Researcher: The target is a bacterial 4Fe-4S Mo/W bis-MGD-type domain-containing protein, possibly just one domain of it: MEKRDLTCIGCPLGCQITVTMENGEVTDVKGNTCPRGDKYAREEVTNPTRVVTSIVKVEGGNLAAVSVKTKDVIPKGKIFDILDEIKPVVVKAPVKIGDVIVPNVAGTGVDVIATKNIQAV

The starting design is a 92-residue minibinder: GIEEIYDLLEQEKFDEARELAERLLKEVSEDDEPARNRLHGIVLTLEAFDPEELRKFSAEKLIEMYREFPDDPEKFVEKYIDLFEEFLRENN

Structure prediction before any mutation:
């Protein structure tokens, strides 16, 4: 039996939730005050997801780098695979917000996009 | 100038630090690449992460990265990525 303590982010109350697990399965959720807290806690312990933020080198730009992020959440276990795919990337200015920098990153079905405009020089 | 930015980072006044860095970036000569690259790196970091994430970074580590900033933009990006990976390993 394994217990995980979380703070719910599903509403302003910020409930302190304890999730009980056996064999990788959630068996109990306590401390939530609404269904959102229960759902959040179950998802967080079984299929944690994140948005990944990083930077990418820019050639020919008025700035040497541009910030990027995954357009949507990706599995937490894929974070370092995603960073490994981003690390060698070099883009040529100009860069516009929303430009796809790495399509379908690490096989997640999620694109990495630019979050800042960089002008060519 | 830039030491004032570092003082603000130590006080966790991240919005003020970013605004000062942006202002100084507009004032620095186009030919002063080391200063421009360092200020750009500061702005980029403070724009990319929200305040809660920034508090998890040690201000000392951030300042050290900015002070070790090489003239070569490629080396700056490499150091930034290494710091960011270290942060993710420690907080995930």

How does it sit?

Modeller: All structures and outcomes here are computed predictions, not measurements. On binder helix 3, His40 rests against target Leu63 and Ala65, and Glu47 pairs with target Lys116. Helix 6 runs from target Lys57 across the strand bearing Thr53, Ser54 and Ile55 to the target's helical Phe80 and Leu83.

Researcher: Take binder Leu44, which touches target Ile55 and Ser67. Leu44→Phe would impair recognition of the target. True?

Modeller: True, recognition is predicted to suffer. No reliable pose emerges, so crowding by the larger ring is only a guess.

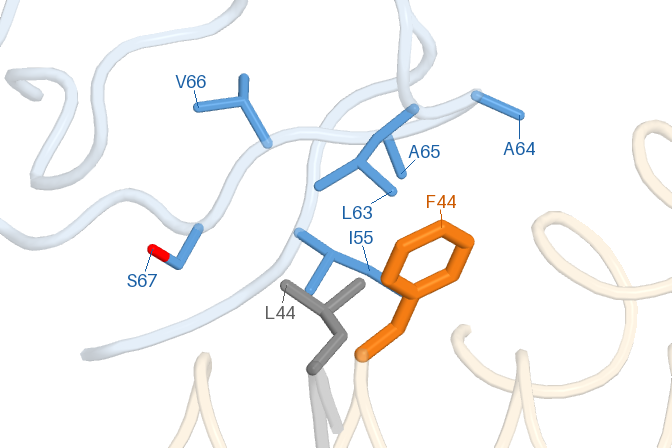
Leu44→Phe near target Ile55 and Ser67, with the old side chain gray, the new one orange and target residues blue. Each close-up shows one of several predicted models, with close polar atoms joined by dashes; the text counts only contacts that most of the models share.

Researcher: Glu74 forms a salt bridge with target Lys57, while Glu78 has no lasting contact. After Glu74→Lys and Glu78→Asp, how well does the design bind?

Modeller: Probably about as well as before, so the start remains the incumbent, the best design so far. Reversing the charge should cost the bridge, but the pose is too uncertain to explain the tolerance.

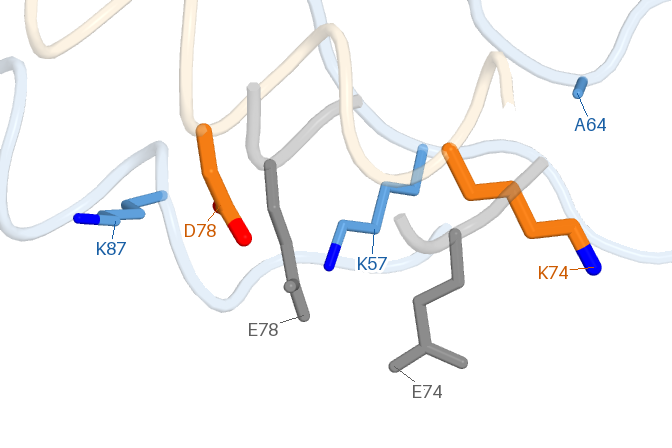
Glu74→Lys and Glu78→Asp with target Lys57, Ala64 and Lys87.

Researcher: Tyr80 leans on target Ile55. Does Tyr80→Pro make a weaker binder?

Modeller: Yes, weaker in the prediction, with no dependable pose. Proline lacks the backbone hydrogen that a helix uses for bonding and may distort helix 6.

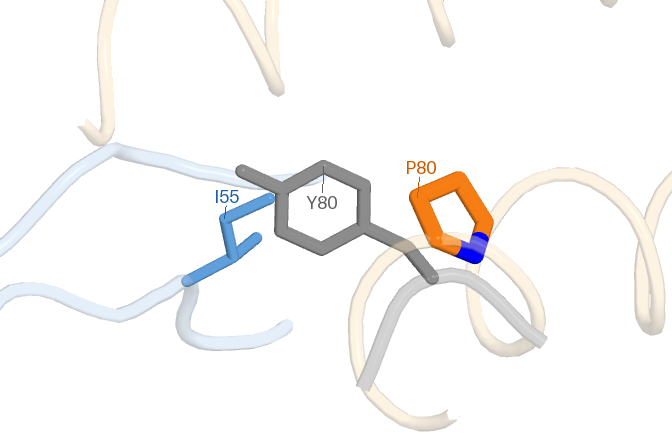
Tyr80→Pro with target Ile55.

Researcher: Could Glu74→Lys, again at the bridge to target Lys57, boost binding alongside Asp82→Glu, where the aspartate has no regular partner?

Modeller: No, predicted binding stays level, and neither change is kept. The placement is again too doubtful to interpret.

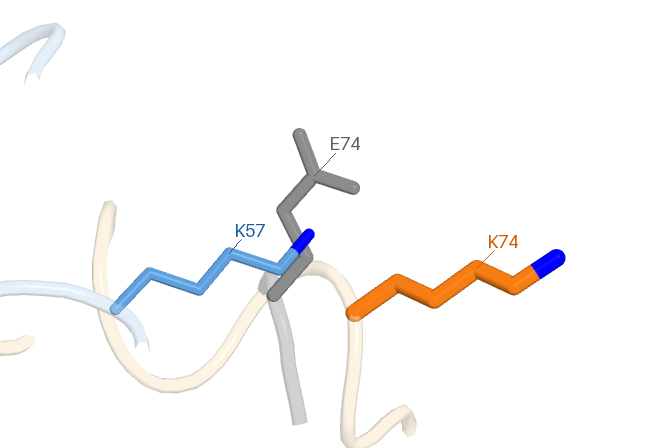
Glu74→Lys with target Lys57.

Researcher: Arg36, on helix 3, hydrogen-bonds to the backbone of target Asn62. Does Arg36→Lys enhance affinity over the incumbent?

Modeller: No, predicted affinity is comparable, and arginine stays. Lysine is also long and positive, which may suffice, though no trustworthy pose supports that.

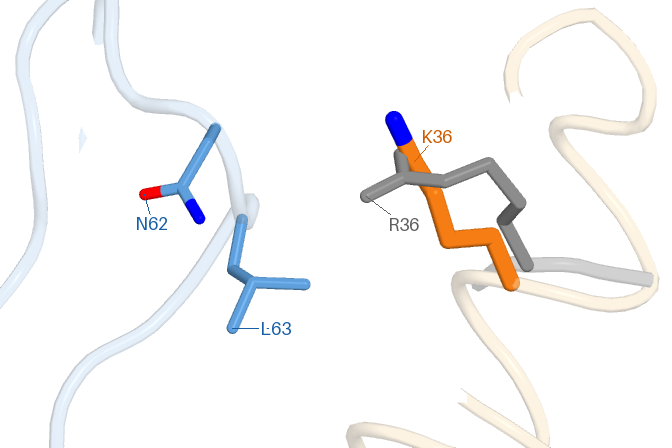
Arg36→Lys with target Asn62 and Leu63.

Researcher: Phe84 lies on target Thr53 and Ser54, and Arg89 on target Phe80. Phe84→Tyr with Arg89→Ala would impair recognition. True?

Modeller: True, as modelled, although the pose is unresolved. The added hydroxyl may fit poorly, or alanine may leave target Phe80 uncovered; this trial cannot separate them.

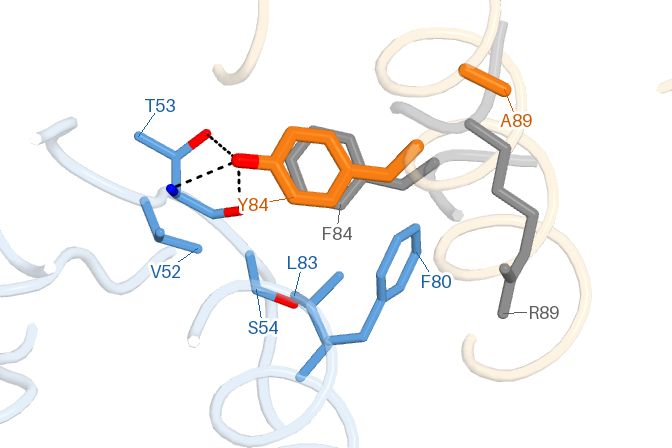
Phe84→Tyr and Arg89→Ala with target Thr53, Ser54 and Phe80.

Researcher: Leu88, late in helix 6, touches target Phe80 and Leu83. How well does the design bind after Leu88→Trp?

Modeller: Better, by the prediction, making this the incumbent. Tryptophan keeps those contacts, reaches target Arg50, Val52 and Ile79, and hydrogen-bonds to the backbone of target Thr53. Its broad ring probably fills a largely hydrophobic patch while offering an NH that leucine lacks. Binder Ile81 and Phe84 take over target Ile55 from Val77 and Tyr80, and Asn92 gains a hydrogen bond to target Arg50.

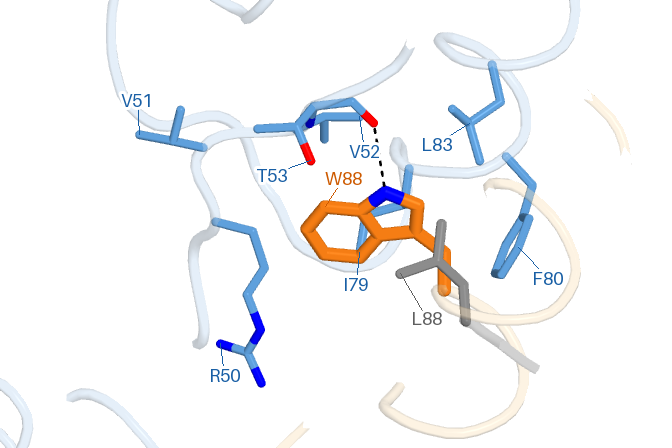
Leu88→Trp with target Arg50, Val52, Thr53, Ile79, Phe80 and Leu83.

Researcher: Lys26, on helix 2, makes no consistent contact, and Glu85 sits near the similarly charged target Asp84. Could Lys26→Ser with Glu85→Arg boost binding?

Modeller: Yes, a boost is predicted, and both changes enter the incumbent. Arg85 bridges to target Asp84 and lies against target Phe80 and Leu83, while Arg36 settles on target Leu63. Turning repulsion into attraction is the likely cause, since Ser26 stays out of the interface, but neither change is tested alone.

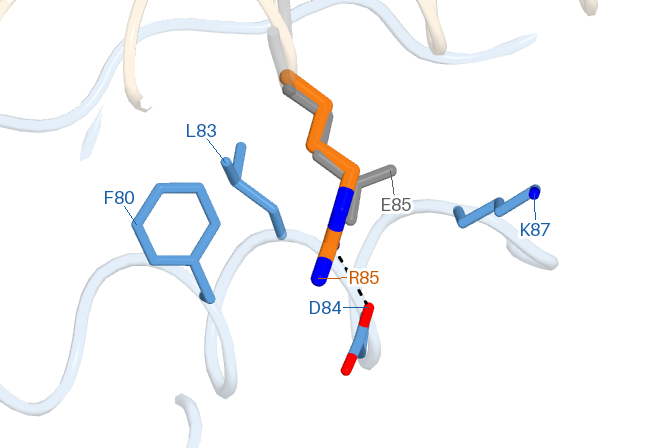
Glu85→Arg with target Phe80, Leu83, Asp84 and Lys87.

Researcher: Arg85 now pairs with target Asp84, and Trp88 covers its patch, including target Val51. Does Arg85→Glu with Trp88→Met enhance affinity?

Modeller: No, predicted affinity is greatly diminished. Glu85 finds target Lys87 but faces target Asp84 again. Met88 retains target Ile79, Phe80 and Leu83, losing the target's Arg50 to Thr53 stretch. Both the repulsion and the reduced coverage could contribute.

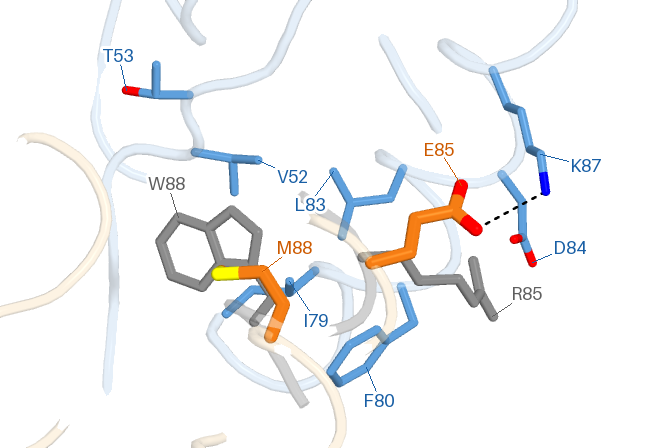
Arg85→Glu and Trp88→Met with target Thr53, Phe80, Asp84 and Lys87.

Researcher: Leu44 still touches target Ile55 and Ser67. Leu44→Thr, with Trp88→Met at that same broad patch, would impair recognition. True?

Modeller: True, and severely in the prediction. Thr44 keeps only target Ile55, and Met88 only target Ile79 and Phe80. Both methionine variants fare badly, which suggests that the tryptophan matters, although each carries another change.

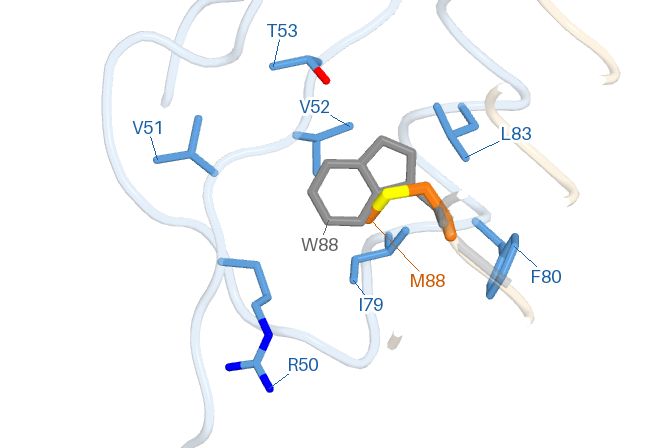
Trp88→Met with target Arg50, Val52, Thr53, Ile79 and Phe80.

Researcher: Glu74 still bridges to target Lys57. After Glu74→Leu, how well does the design bind?

Modeller: It is expected to bind far less well. Leucine only grazes target Lys57, and although Glu78 picks up the bridge, Trp88 loses its backbone hydrogen bond. Glu74 may help hold this pose. Lysine was tolerated here in the starting design, so any need for the acid seems to depend on the surrounding interface.

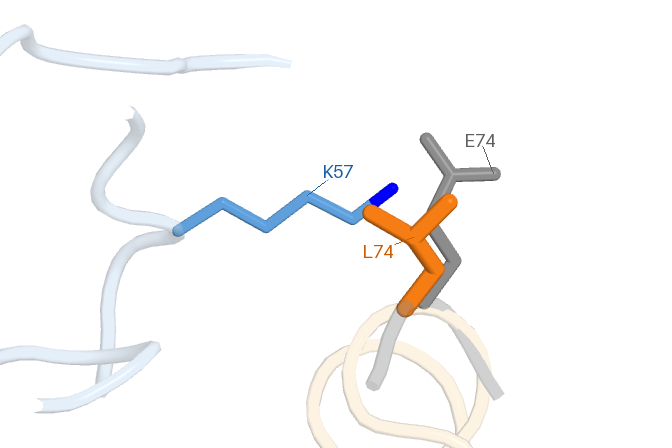
Glu74→Leu with target Lys57.

Researcher: Asn92, in the binder's terminal loop, hydrogen-bonds to target Arg50 and touches target Lys76 and Ile79. Does Asn92→Leu weaken binding?

Modeller: Yes, modelled binding is weaker. Leucine keeps that packing and adds target Phe80, but its side chain cannot hydrogen-bond. Extra nonpolar contact apparently does not compensate.

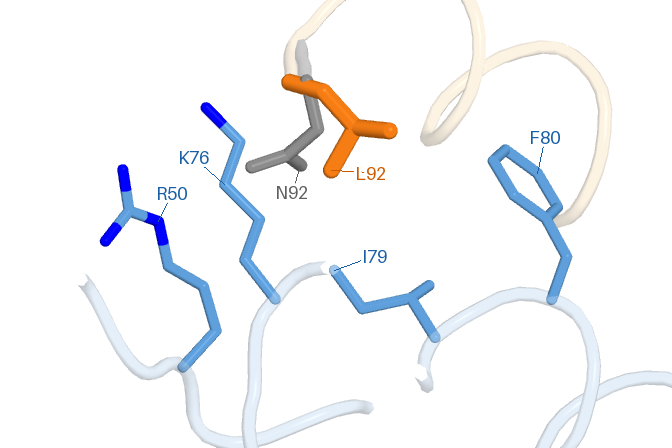
Asn92→Leu with target Arg50, Lys76, Ile79 and Phe80.

Researcher: Arg36 rests on target Leu63. Could Arg36→Gln boost binding?

Modeller: No, it is predicted to reduce binding. Glutamine hardly reaches target Leu63, so the length of arginine, or perhaps its charge, seems useful. Either would fit the earlier tolerance of lysine.

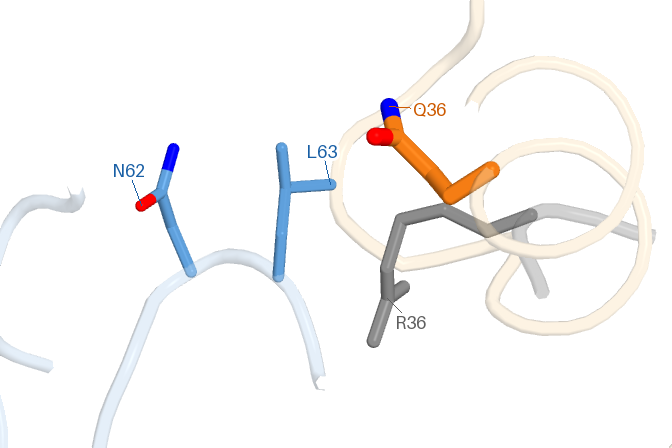
Arg36→Gln with target Asn62 and Leu63.

Researcher: With Arg36 on target Leu63 and Tyr80 now just brushing target Ile55, does Arg36→Tyr plus Tyr80→Phe enhance affinity?

Modeller: No, computed affinity is diminished. Tyr36 touches target Leu63 and bonds to the backbone of target Asn62, while binder Phe80 meets target Ile55. Binder Phe76 leaves target Ala64, but the contacts do not clearly explain the decline.

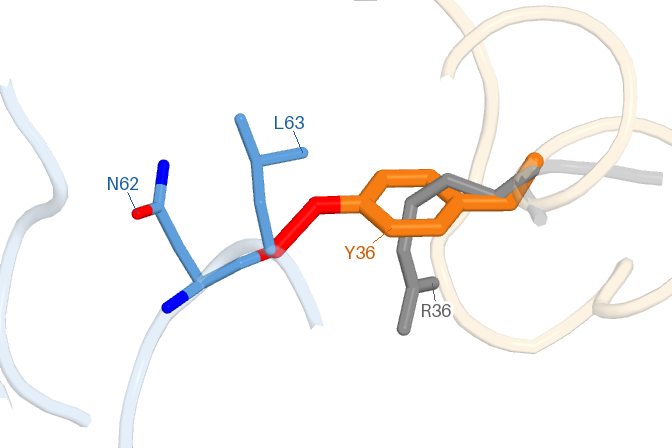
Arg36→Tyr with target Asn62 and Leu63.

Researcher: Phe84 spans target Thr53, Ser54 and Ile55. Phe84→Leu would impair recognition. True?

Modeller: True, according to the prediction. Leucine holds only target Ser54, and Trp88 slips off target Val51. The flat phenyl ring probably covers this strand better than a smaller, branched side chain.

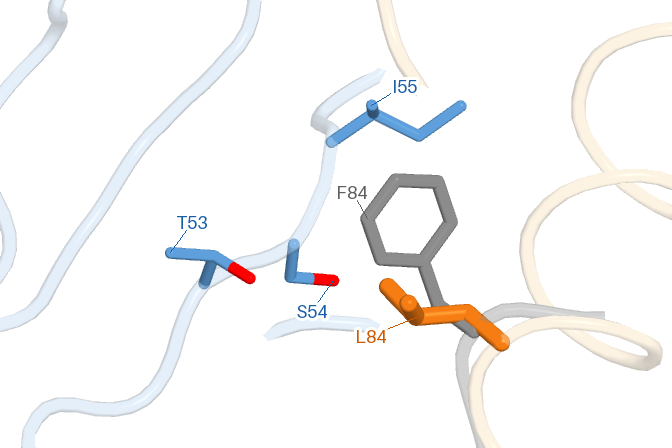
Phe84→Leu with target Thr53, Ser54 and Ile55.

Researcher: In the incumbent, Glu74 pairs with target Lys57 and Asp82 with target Lys87. How is binding after Glu74→Leu and Asp82→Asn?

Modeller: Predicted to be far poorer. Leu74 scarcely meets target Lys57, and Asn82 has no stable partner. Lost charge pairing is a plausible cause, but Glu74→Leu alone already does great harm, so the cost of Asp82→Asn is unclear.

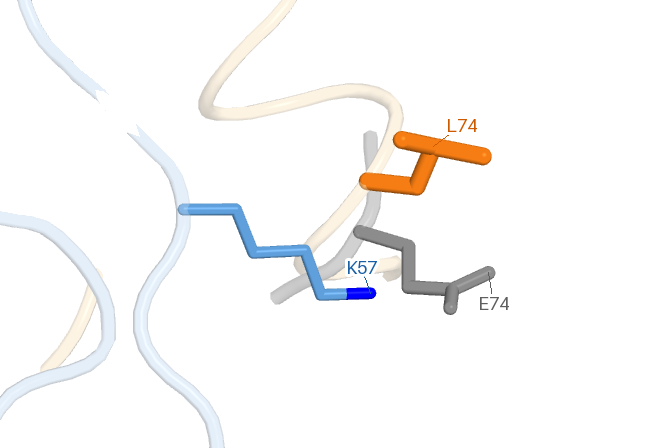
Glu74→Leu beside target Lys57.

Researcher: Back at the ring covering target Thr53 through Ile55, does Phe84→Trp make a weaker binder?

Modeller: Yes, much weaker as modelled. Tryptophan leaves the strand and merely skims target Leu83, and the bridge from Asp82 to target Lys87 disappears. The larger ring probably cannot fit where phenylalanine does.

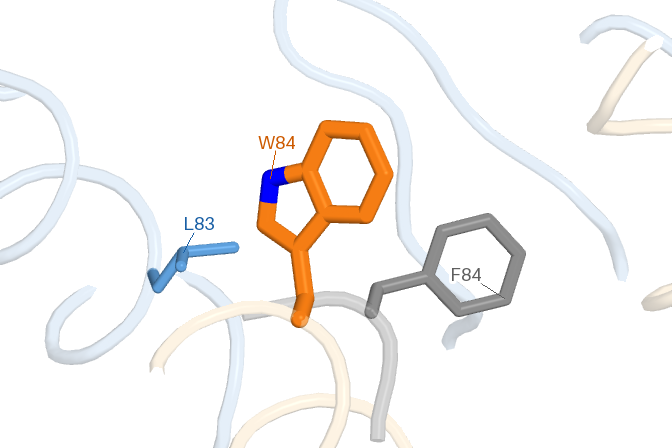
Phe84→Trp with target Leu83, the old binder laid onto the new pose.

Researcher: Asn92 bonds to target Arg50 and contacts target Lys76 and Ile79. Could Asn92→Tyr boost binding?

Modeller: No, binding is expected to fall. Tyrosine preserves those interactions and also lies against target Arg50, which gains a bridge to binder Glu53. Trp88 loses target Val51, but the contacts offer no clear explanation. Since leucine also loses ground, a small polar residue may suit this spot.

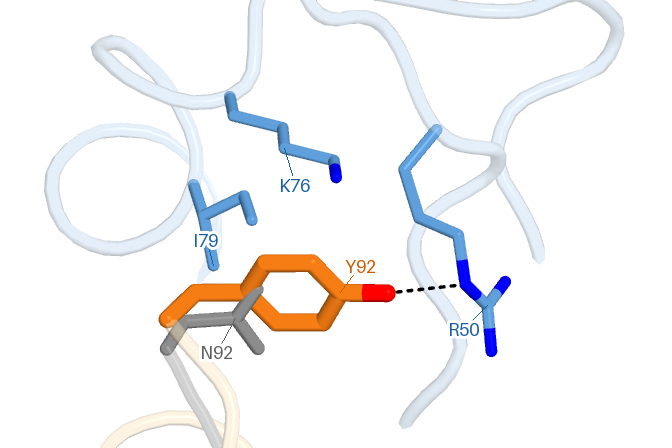
Asn92→Tyr with target Arg50, Lys76 and Ile79.

Researcher: Tyr80 makes only glancing contact with target Ile55. Does Tyr80→Leu enhance affinity over the incumbent?

Modeller: Yes, predicted affinity is greatly enhanced, and the change is kept. Leu80 sits against target Ile55, although His40 leaves target Ala65 and Phe76 leaves target Ala64. A compact, helix-friendly side chain may seat helix 6 more comfortably. Phenylalanine also reached target Ile55 in a losing pair of changes, so that contact may not be the whole explanation.

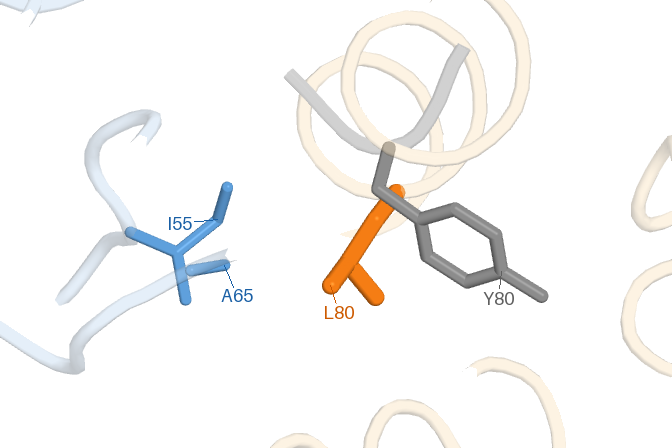
Tyr80→Leu with target Ile55 and Ala65.

Researcher: Which design is best overall?

Modeller: The one carrying Lys26→Ser, Tyr80→Leu, Glu85→Arg and Leu88→Trp. It has a confidently modelled interface and is predicted to bind far better than the start: GIEEIYDLLEQEKFDEARELAERLLSEVSEDDEPARNRLHGIVLTLEAFDPEELRKFSAEKLIEMYREFPDDPEKFVEKLIDLFREFWRENN

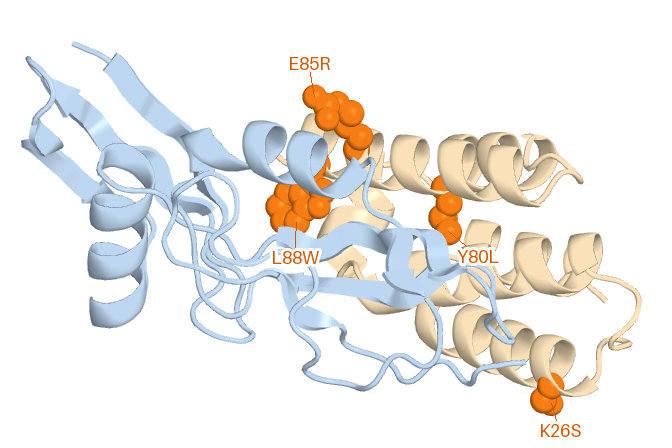
The final complex, with the target pale blue, the binder pale orange and side chains that differ from the start as orange spheres.

Researcher: What does this target want from a binder?

Modeller: The predictions favor carefully sized hydrophobic side chains along helix 6: leucine at 80 against target Ile55, phenylalanine at 84 across the strand, and tryptophan at 88 spanning strand and helix while bonding to the backbone of target Thr53. Around these they favor complementary charges, with Glu74 facing target Lys57 and Arg85 facing target Asp84. Glu47 and Asp82 also pair with target lysines, though their worth is not isolated. At the edges, they favor a long positive residue at 36, leucine at 44 and asparagine at 92.

They disfavor proline at 80, leucine at 74, either leucine or tryptophan at 84, and bulkier residues at 92. Less certainly, because those changes came in pairs, they also disfavor an acid at 85 and methionine at 88.